# Shaping a nanobody against a bacterial heavy metal transporter

The nanobody covers a patch of a bacterial heavy metal transporter where a hydrophobic loop lies between lysine-bearing strands and a stretch of helix.

Target sequence: MKKTYKLENLGCANCANLMGEHISKLDGVSNAKVNFMLSKLTVEVEEGKEVPSKEELQNVIKKIENQCVIL

Starting nanobody: QVQLVESGGGSVQAGGSLRLSCAASGKTDSIQEMGWFRQAPGKEREGVAALDYFDGYTYYADSVKGRFTVSLDNAKNTVYLQMNSLKPEDTALYYCAAFVKTSTLNHRSVFDFYWGQGTQVTVSA

Predicted structure:
Amino acid sequence: MKKTYKLENLGCANCANLMGEHISKLDGVSNAKVNFMLSKLTVEVEEGKEVPSKEELQNVIKKIENQCVIL
Amino acid sequence: QVQLVESGGGSVQAGGSLRLSCAASGKTDSIQEMGWFRQAPGKEREGVAALDYFDGYTYYADSVKGRFTVSLDNAKNTVYLQMNSLKPEDTALYYCAAFVKTSTLNHRSVFDFYWGQGTQVTVSA
């Protein structure tokens, strides 16, 4: 299962890569990627697993780039 | 160090289709993302569609989702934008863009955007 979110205030390309890396380590997540061009986060989860909540994703993101908001 | 050449623009009636091409040359092995932006007269440049070179994920602006498809021919370093069900509001100058890792300095990646010159898409009612 794959879900894509828009990010607001994504300004740092290295931060975008770290966001994907850290979200990929969350339980049930098989891959996560932030596309810098369109400021979008994609989260893919293992079969039978739920996508982490938006709140959970936001908590990871704000620790890397404080002003970046998942919409 | 990356050159982008767009092609495929033109004029069509609403409901029609066009396919844009963007061939990348130069130091293409460091490309991270490729995509398409557009700028209509009097408006700011906006992202339309993009893809990640490594993971193969694709991304779309809400206004084009379901109508446009971005794809990559990796062997030719060419990204395509298939535009279906075109509307007059899709009229714009379309730019190919590449997001490229150009170096590592002090253990930090350095990135640059490269832009094509643009190809005009005009959709008449």

Nothing here is measured: all structures and effects on binding are computed. Each candidate is compared with the parent sequence, the best design so far. Numbering runs sequentially along each chain, not by an antibody scheme, and every change is in the binder.

## D52Q and Y57H

In CDR2, D52 touches target K33 and hydrogen-bonds to N35, while Y57 rests against target K2, K33 and T42 and hydrogen-bonds to N31 and E44. What happens with glutamine and histidine in their places?

Computed binding goes down sharply. No reliable pose emerges, so the loss of an acid near K33 and of tyrosine's reach are only possible explanations.

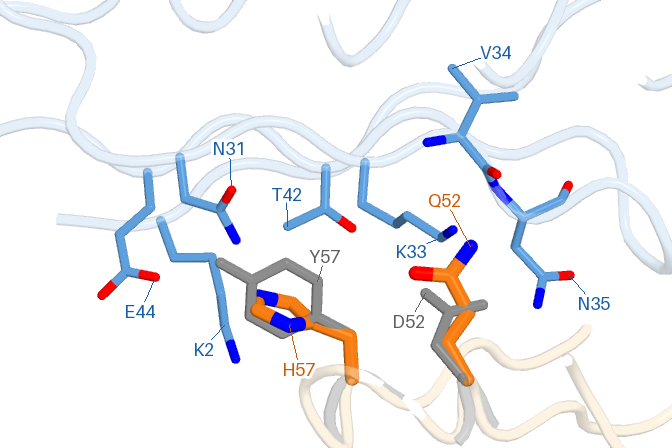
D52Q and Y57H overlaid on the parent pose near target K33, N35 and E44, with old side chains gray, new ones orange and target residues blue. Each close-up shows one of several predicted models, with close polar atoms joined by dashes; the text goes by what most predictions agree on, which may be fewer bonds.

## Y57K and Y59N

Y57 lies by target K2 and K33, and Y59, also in CDR2, covers target N35, L38 and K40. Can lysine and asparagine replace these rings?

The candidate scores far below the parent sequence. Its placement is uncertain, but lost aromatic packing and repulsion between lysines could both contribute.

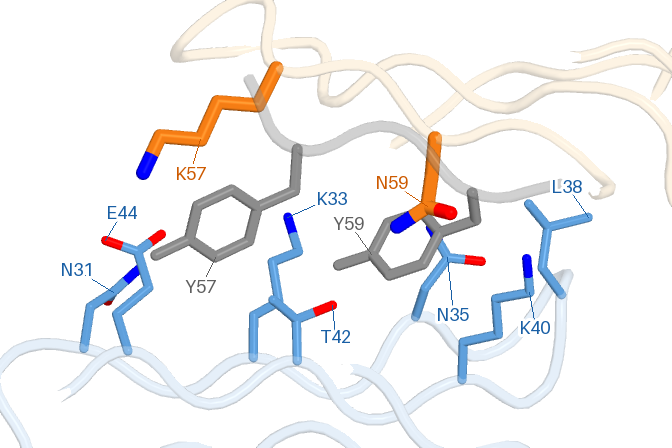
Y57K and Y59N beside target K33, N35, L38 and K40.

## G35S and D55R

G35 in CDR1 grazes target M37, and D55 in CDR2 just reaches target N31 and K33. How do serine and arginine fare?

Computed binding goes down steeply, with no dependable pose. Serine may crowd M37, or K33 may repel the arginine.

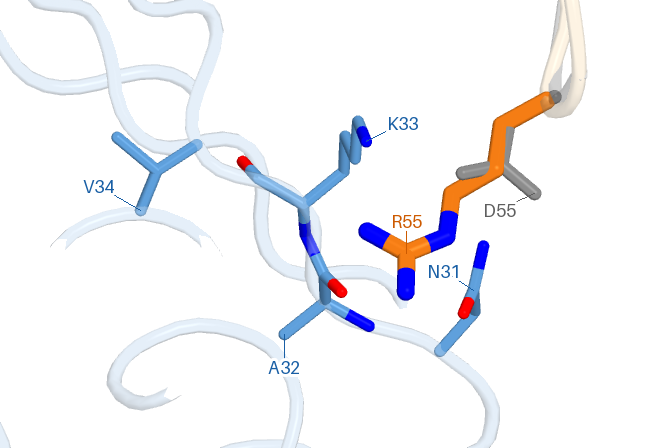
D55R overlaid on the parent pose near target N31 and K33.

## L51Y and R108S

L51 in CDR2 brushes target N35, and R108 in CDR3 brushes target N14. What follows from enlarging the first to tyrosine and trimming the second to serine?

The pair scores below the parent sequence. The new pose is unsettled, and such faint original contacts do not explain the loss.

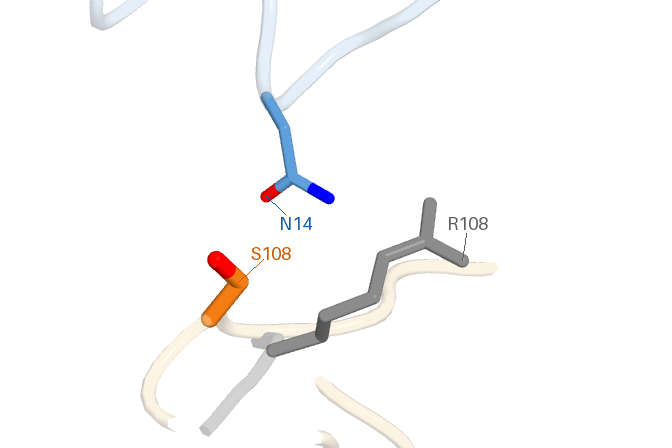
R108S beside target N14.

## G35Q and D52L

G35 sits at the edge of target M37, and D52 meets target K33 and N35. Do glutamine and leucine suit these places?

Computed binding goes far down. The complex cannot be placed reliably, but leucine's side chain cannot hydrogen-bond to N35, and glutamine may need more room than glycine leaves.

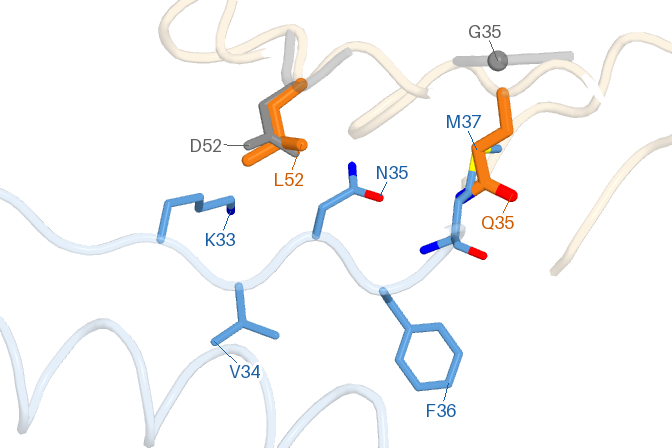
G35Q and D52L overlaid on the parent pose near target K33, N35 and M37.

## F99L

F99 in CDR3 lies against target A13, F36 and M37. What does exchanging its ring for leucine do?

Computed binding goes up, and F99L is carried forward. L99 keeps A13 and F36 but lets go of M37. A smaller hydrophobic side chain may fit more comfortably between the target's helix and loop.

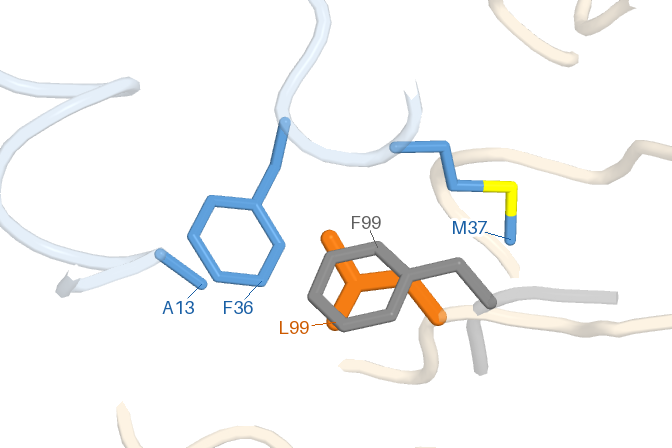
F99L beside target A13, F36 and M37.

## L105P

L105 in CDR3 makes no lasting contact with the target. Does a backbone-restricting proline matter here?

The candidate scores about level with the parent sequence, so L105 stays. Proline makes no steady contact either, suggesting that this position lies outside the interface.

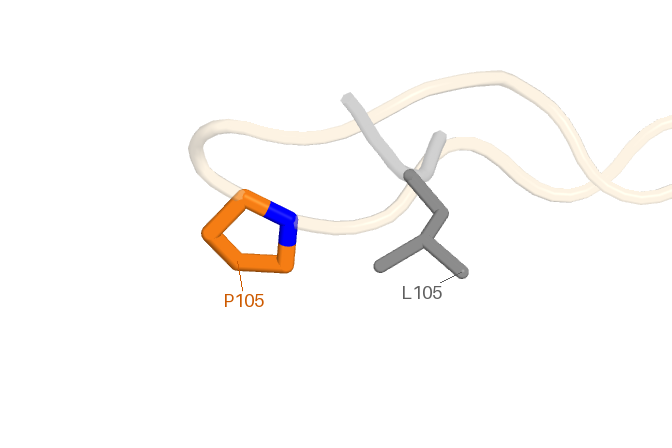
L105P, with the old binder overlaid on the new pose and no target residue close enough to draw.

## E33Q

E33 in CDR1 nestles against target N35, F36 and M37, hydrogen-bonding to N35 and to the backbone of the other two. Can the similarly shaped glutamine stand in?

It scores far below the parent sequence. Q33 retains only packing against M37. Binder D62 gains a salt bridge to target K40, but binder D52, Y57 and Y59 lose their respective links to N35, N31 and K40. The carboxylate probably anchors the pose by accepting hydrogen bonds from the loop's backbone.

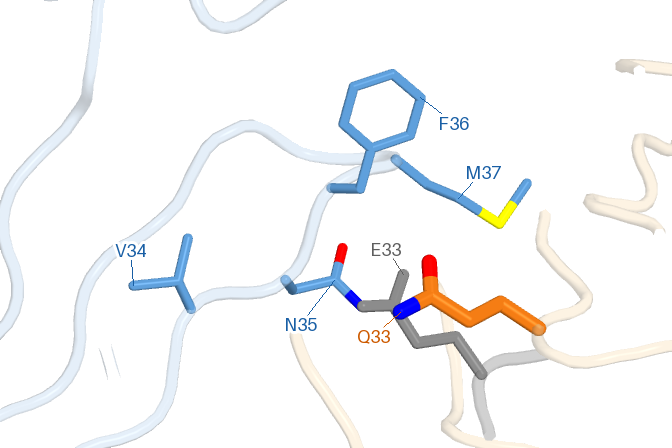
E33Q beside target N35, F36 and M37.

## G35M and R108S

G35 and R108 make only glancing contact with target M37 and N14, respectively. What comes of methionine and serine there?

Computed binding goes down heavily, leaving no trustworthy pose. R108S also appears in a milder loss, which hints at methionine's bulk as a cause without isolating it.

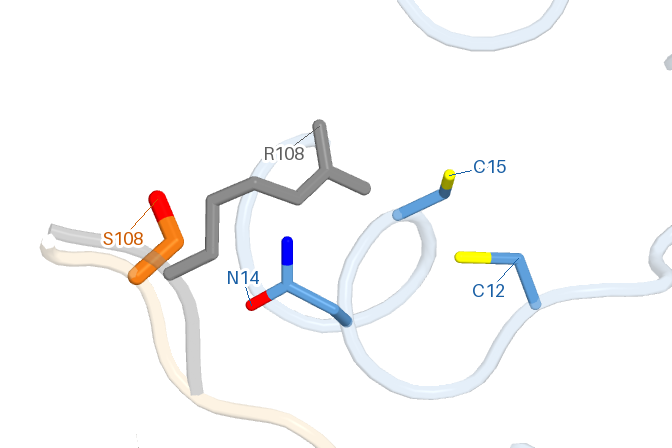
R108S overlaid on the parent pose near target C12, N14 and C15.

## G35T

G35 has no side chain and scarcely meets target M37. What if threonine is the only change?

The result scores far below the parent sequence. T35 and L99 now touch M37, and binder D62 pairs with target K40. However, binder E33 and A50 lose their packing against M37, and E33 loses its hydrogen bond to target N35. Added bulk seems to unseat the loop, consistent with the serine, glutamine and methionine candidates.

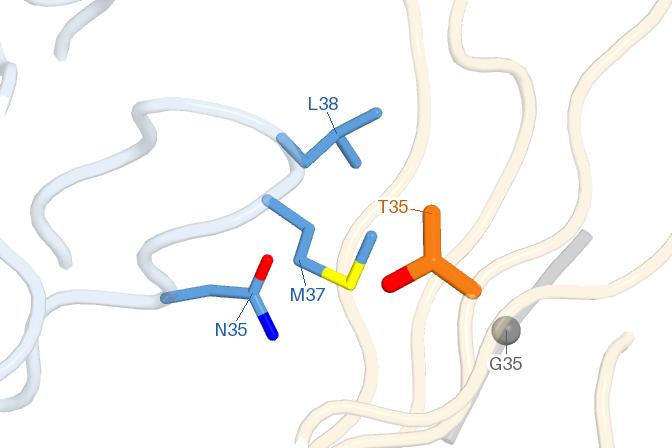
G35T beside target N35, M37 and L38.

## E33P and F111L

E33 holds target N35, F36 and M37, while F111 in CDR3 leans on target A13 and N14. How do proline and leucine compare?

Computed binding goes down a long way, and the pose is unresolved. Proline cannot reproduce glutamate's hydrogen bonds, a plausible cause, though leucine's share cannot be separated.

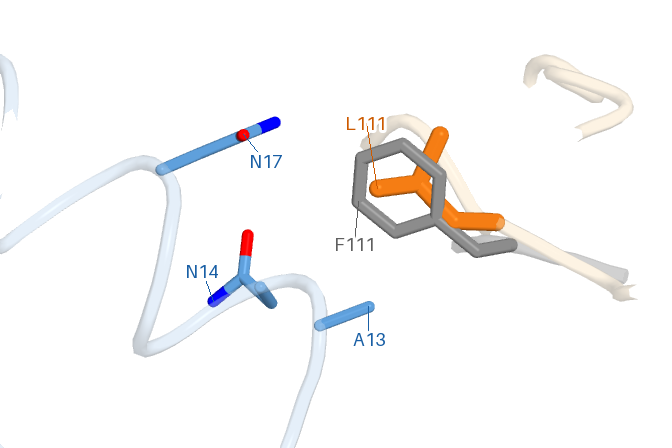
F111L overlaid on the parent pose near target A13, N14 and N17.

## Y57E and F111L

Y57 spans target K2, N31, K33, T42 and E44, and F111 meets target A13 and N14. What happens when they become glutamate and leucine?

This candidate scores above the parent sequence, and both changes are kept. E57 forms a salt bridge with K2 and still touches K33, which gains a salt bridge from binder D52. L111 preserves the helix contacts. Matching the lysines with negative charge likely helps, although neither change is tested alone.

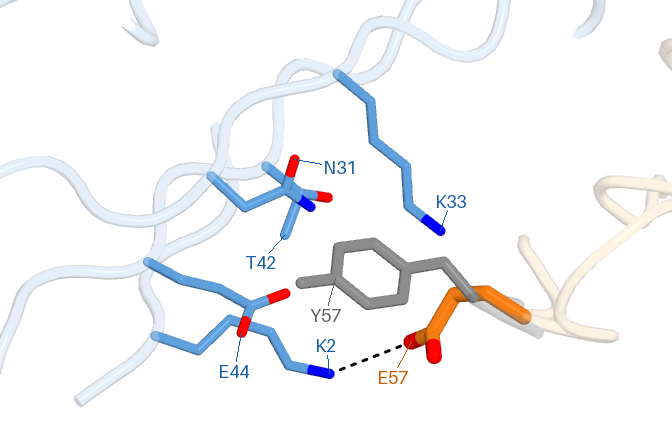
Y57E beside target K2, N31, K33, T42 and E44.

## E33Q alongside E57 and L111

In the new parent sequence, E33 still bonds to target N35 and the backbone of F36 and M37. How does glutamine do in this setting?

Computed binding again goes down sharply. Q33 keeps the N35 bond but loses the backbone bonds and packing. Binder L99 gains contact with M37, and binder R108 a salt bridge to target E21, yet these apparently cannot replace the hold on the loop.

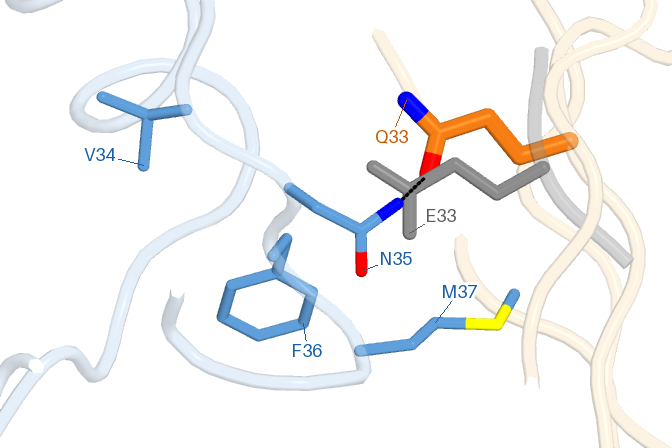
E33Q near target V34, N35, F36 and M37.

## E33Q and E57I

E33 grips the target loop, while E57 pairs with target K2 and touches K33. What is the effect of neutral glutamine and isoleucine?

Together they score far below the parent sequence. Q33 only rests against target M37, and I57 keeps K33 without the K2 bridge. E33Q alone causes a large drop, so isoleucine's contribution is unclear.

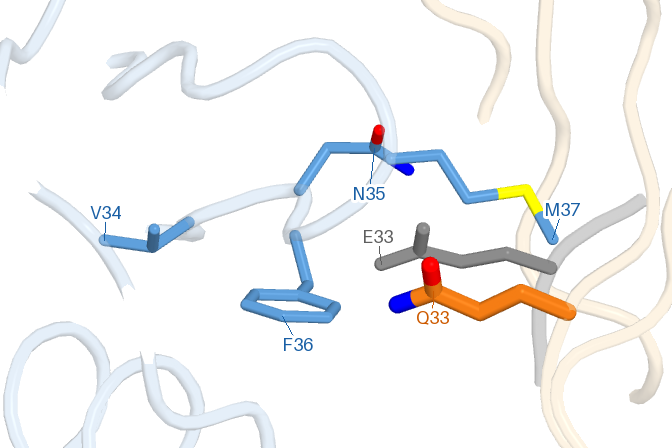
E33Q with target N35, F36 and M37.

## Q32N and L111F

Q32 in CDR1 hydrogen-bonds to target N17, and L111 contacts target A13 and N14. What if the first shortens to asparagine and the second returns to phenylalanine?

Computed binding goes down. N32 has no stable target contact, whereas F111 touches the same residues as leucine. The shorter amide probably cannot reach N17, though the ring may also carry a cost.

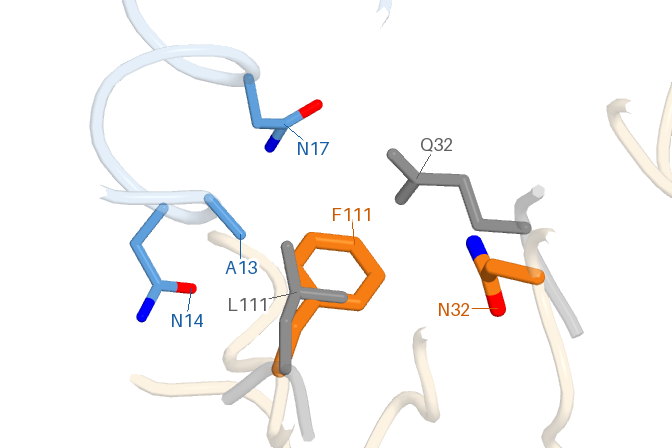
Q32N and L111F beside target A13, N14 and N17.

## V110Q and F113M

In CDR3, V110 has no persistent target contact, and F113 presses on target F36 and M37. Where do glutamine and methionine leave the design?

Computed binding goes up, and both changes are retained. Q110 skims target N14, M113 keeps only M37, and binder E57 gains a salt bridge to target K33. Flexible methionine may let the interface settle, but the credit cannot be divided.

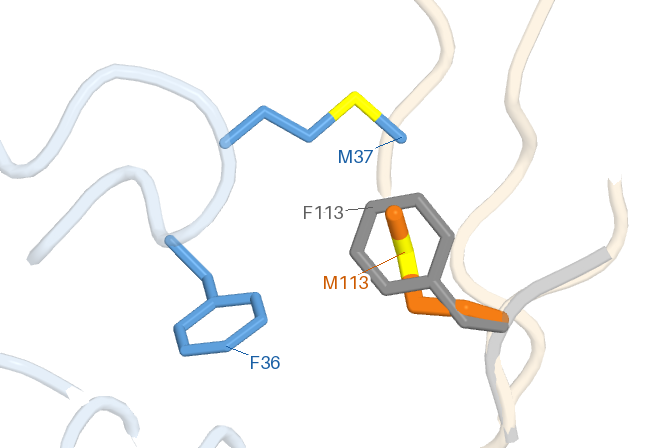
F113M beside target F36 and M37.

## The design with Y57E, F99L, V110Q, F111L and F113M

The best design overall scores far above the starting nanobody, and its interface is predicted with confidence.

Final sequence: QVQLVESGGGSVQAGGSLRLSCAASGKTDSIQEMGWFRQAPGKEREGVAALDYFDGETYYADSVKGRFTVSLDNAKNTVYLQMNSLKPEDTALYYCAALVKTSTLNHRSQLDMYWGQGTQVTVSA

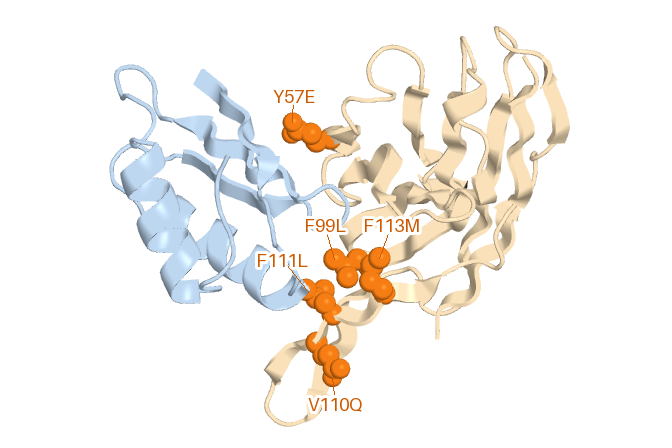
The final complex, with the target pale blue, the binder pale orange and side chains that differ from the start as orange spheres.

## What this target wants from a binder

At the target loop, the predictions favor glutamate at binder position 33, bonding to target N35 and the backbone of F36 and M37, with glycine at binder position 35 apparently leaving room. Binder F37, A50, A97 and M113 give target M37 nonpolar surroundings, and binder Y59 covers target N35, L38 and K40.

Along the strands, they favor acids: binder D52, D55 and E57 all pair with target K33, and E57 also reaches K2. Toward the helix, they favor leucine at binder position 99 and, less certainly, leucine at 111 and a glutamine at 32 that reaches target N17.

The predictions argue against replacing E33, even with glutamine, or adding a side chain at binder position 35. Paired changes also caution against removing CDR2's acids or placing positive charge opposite the target's lysines.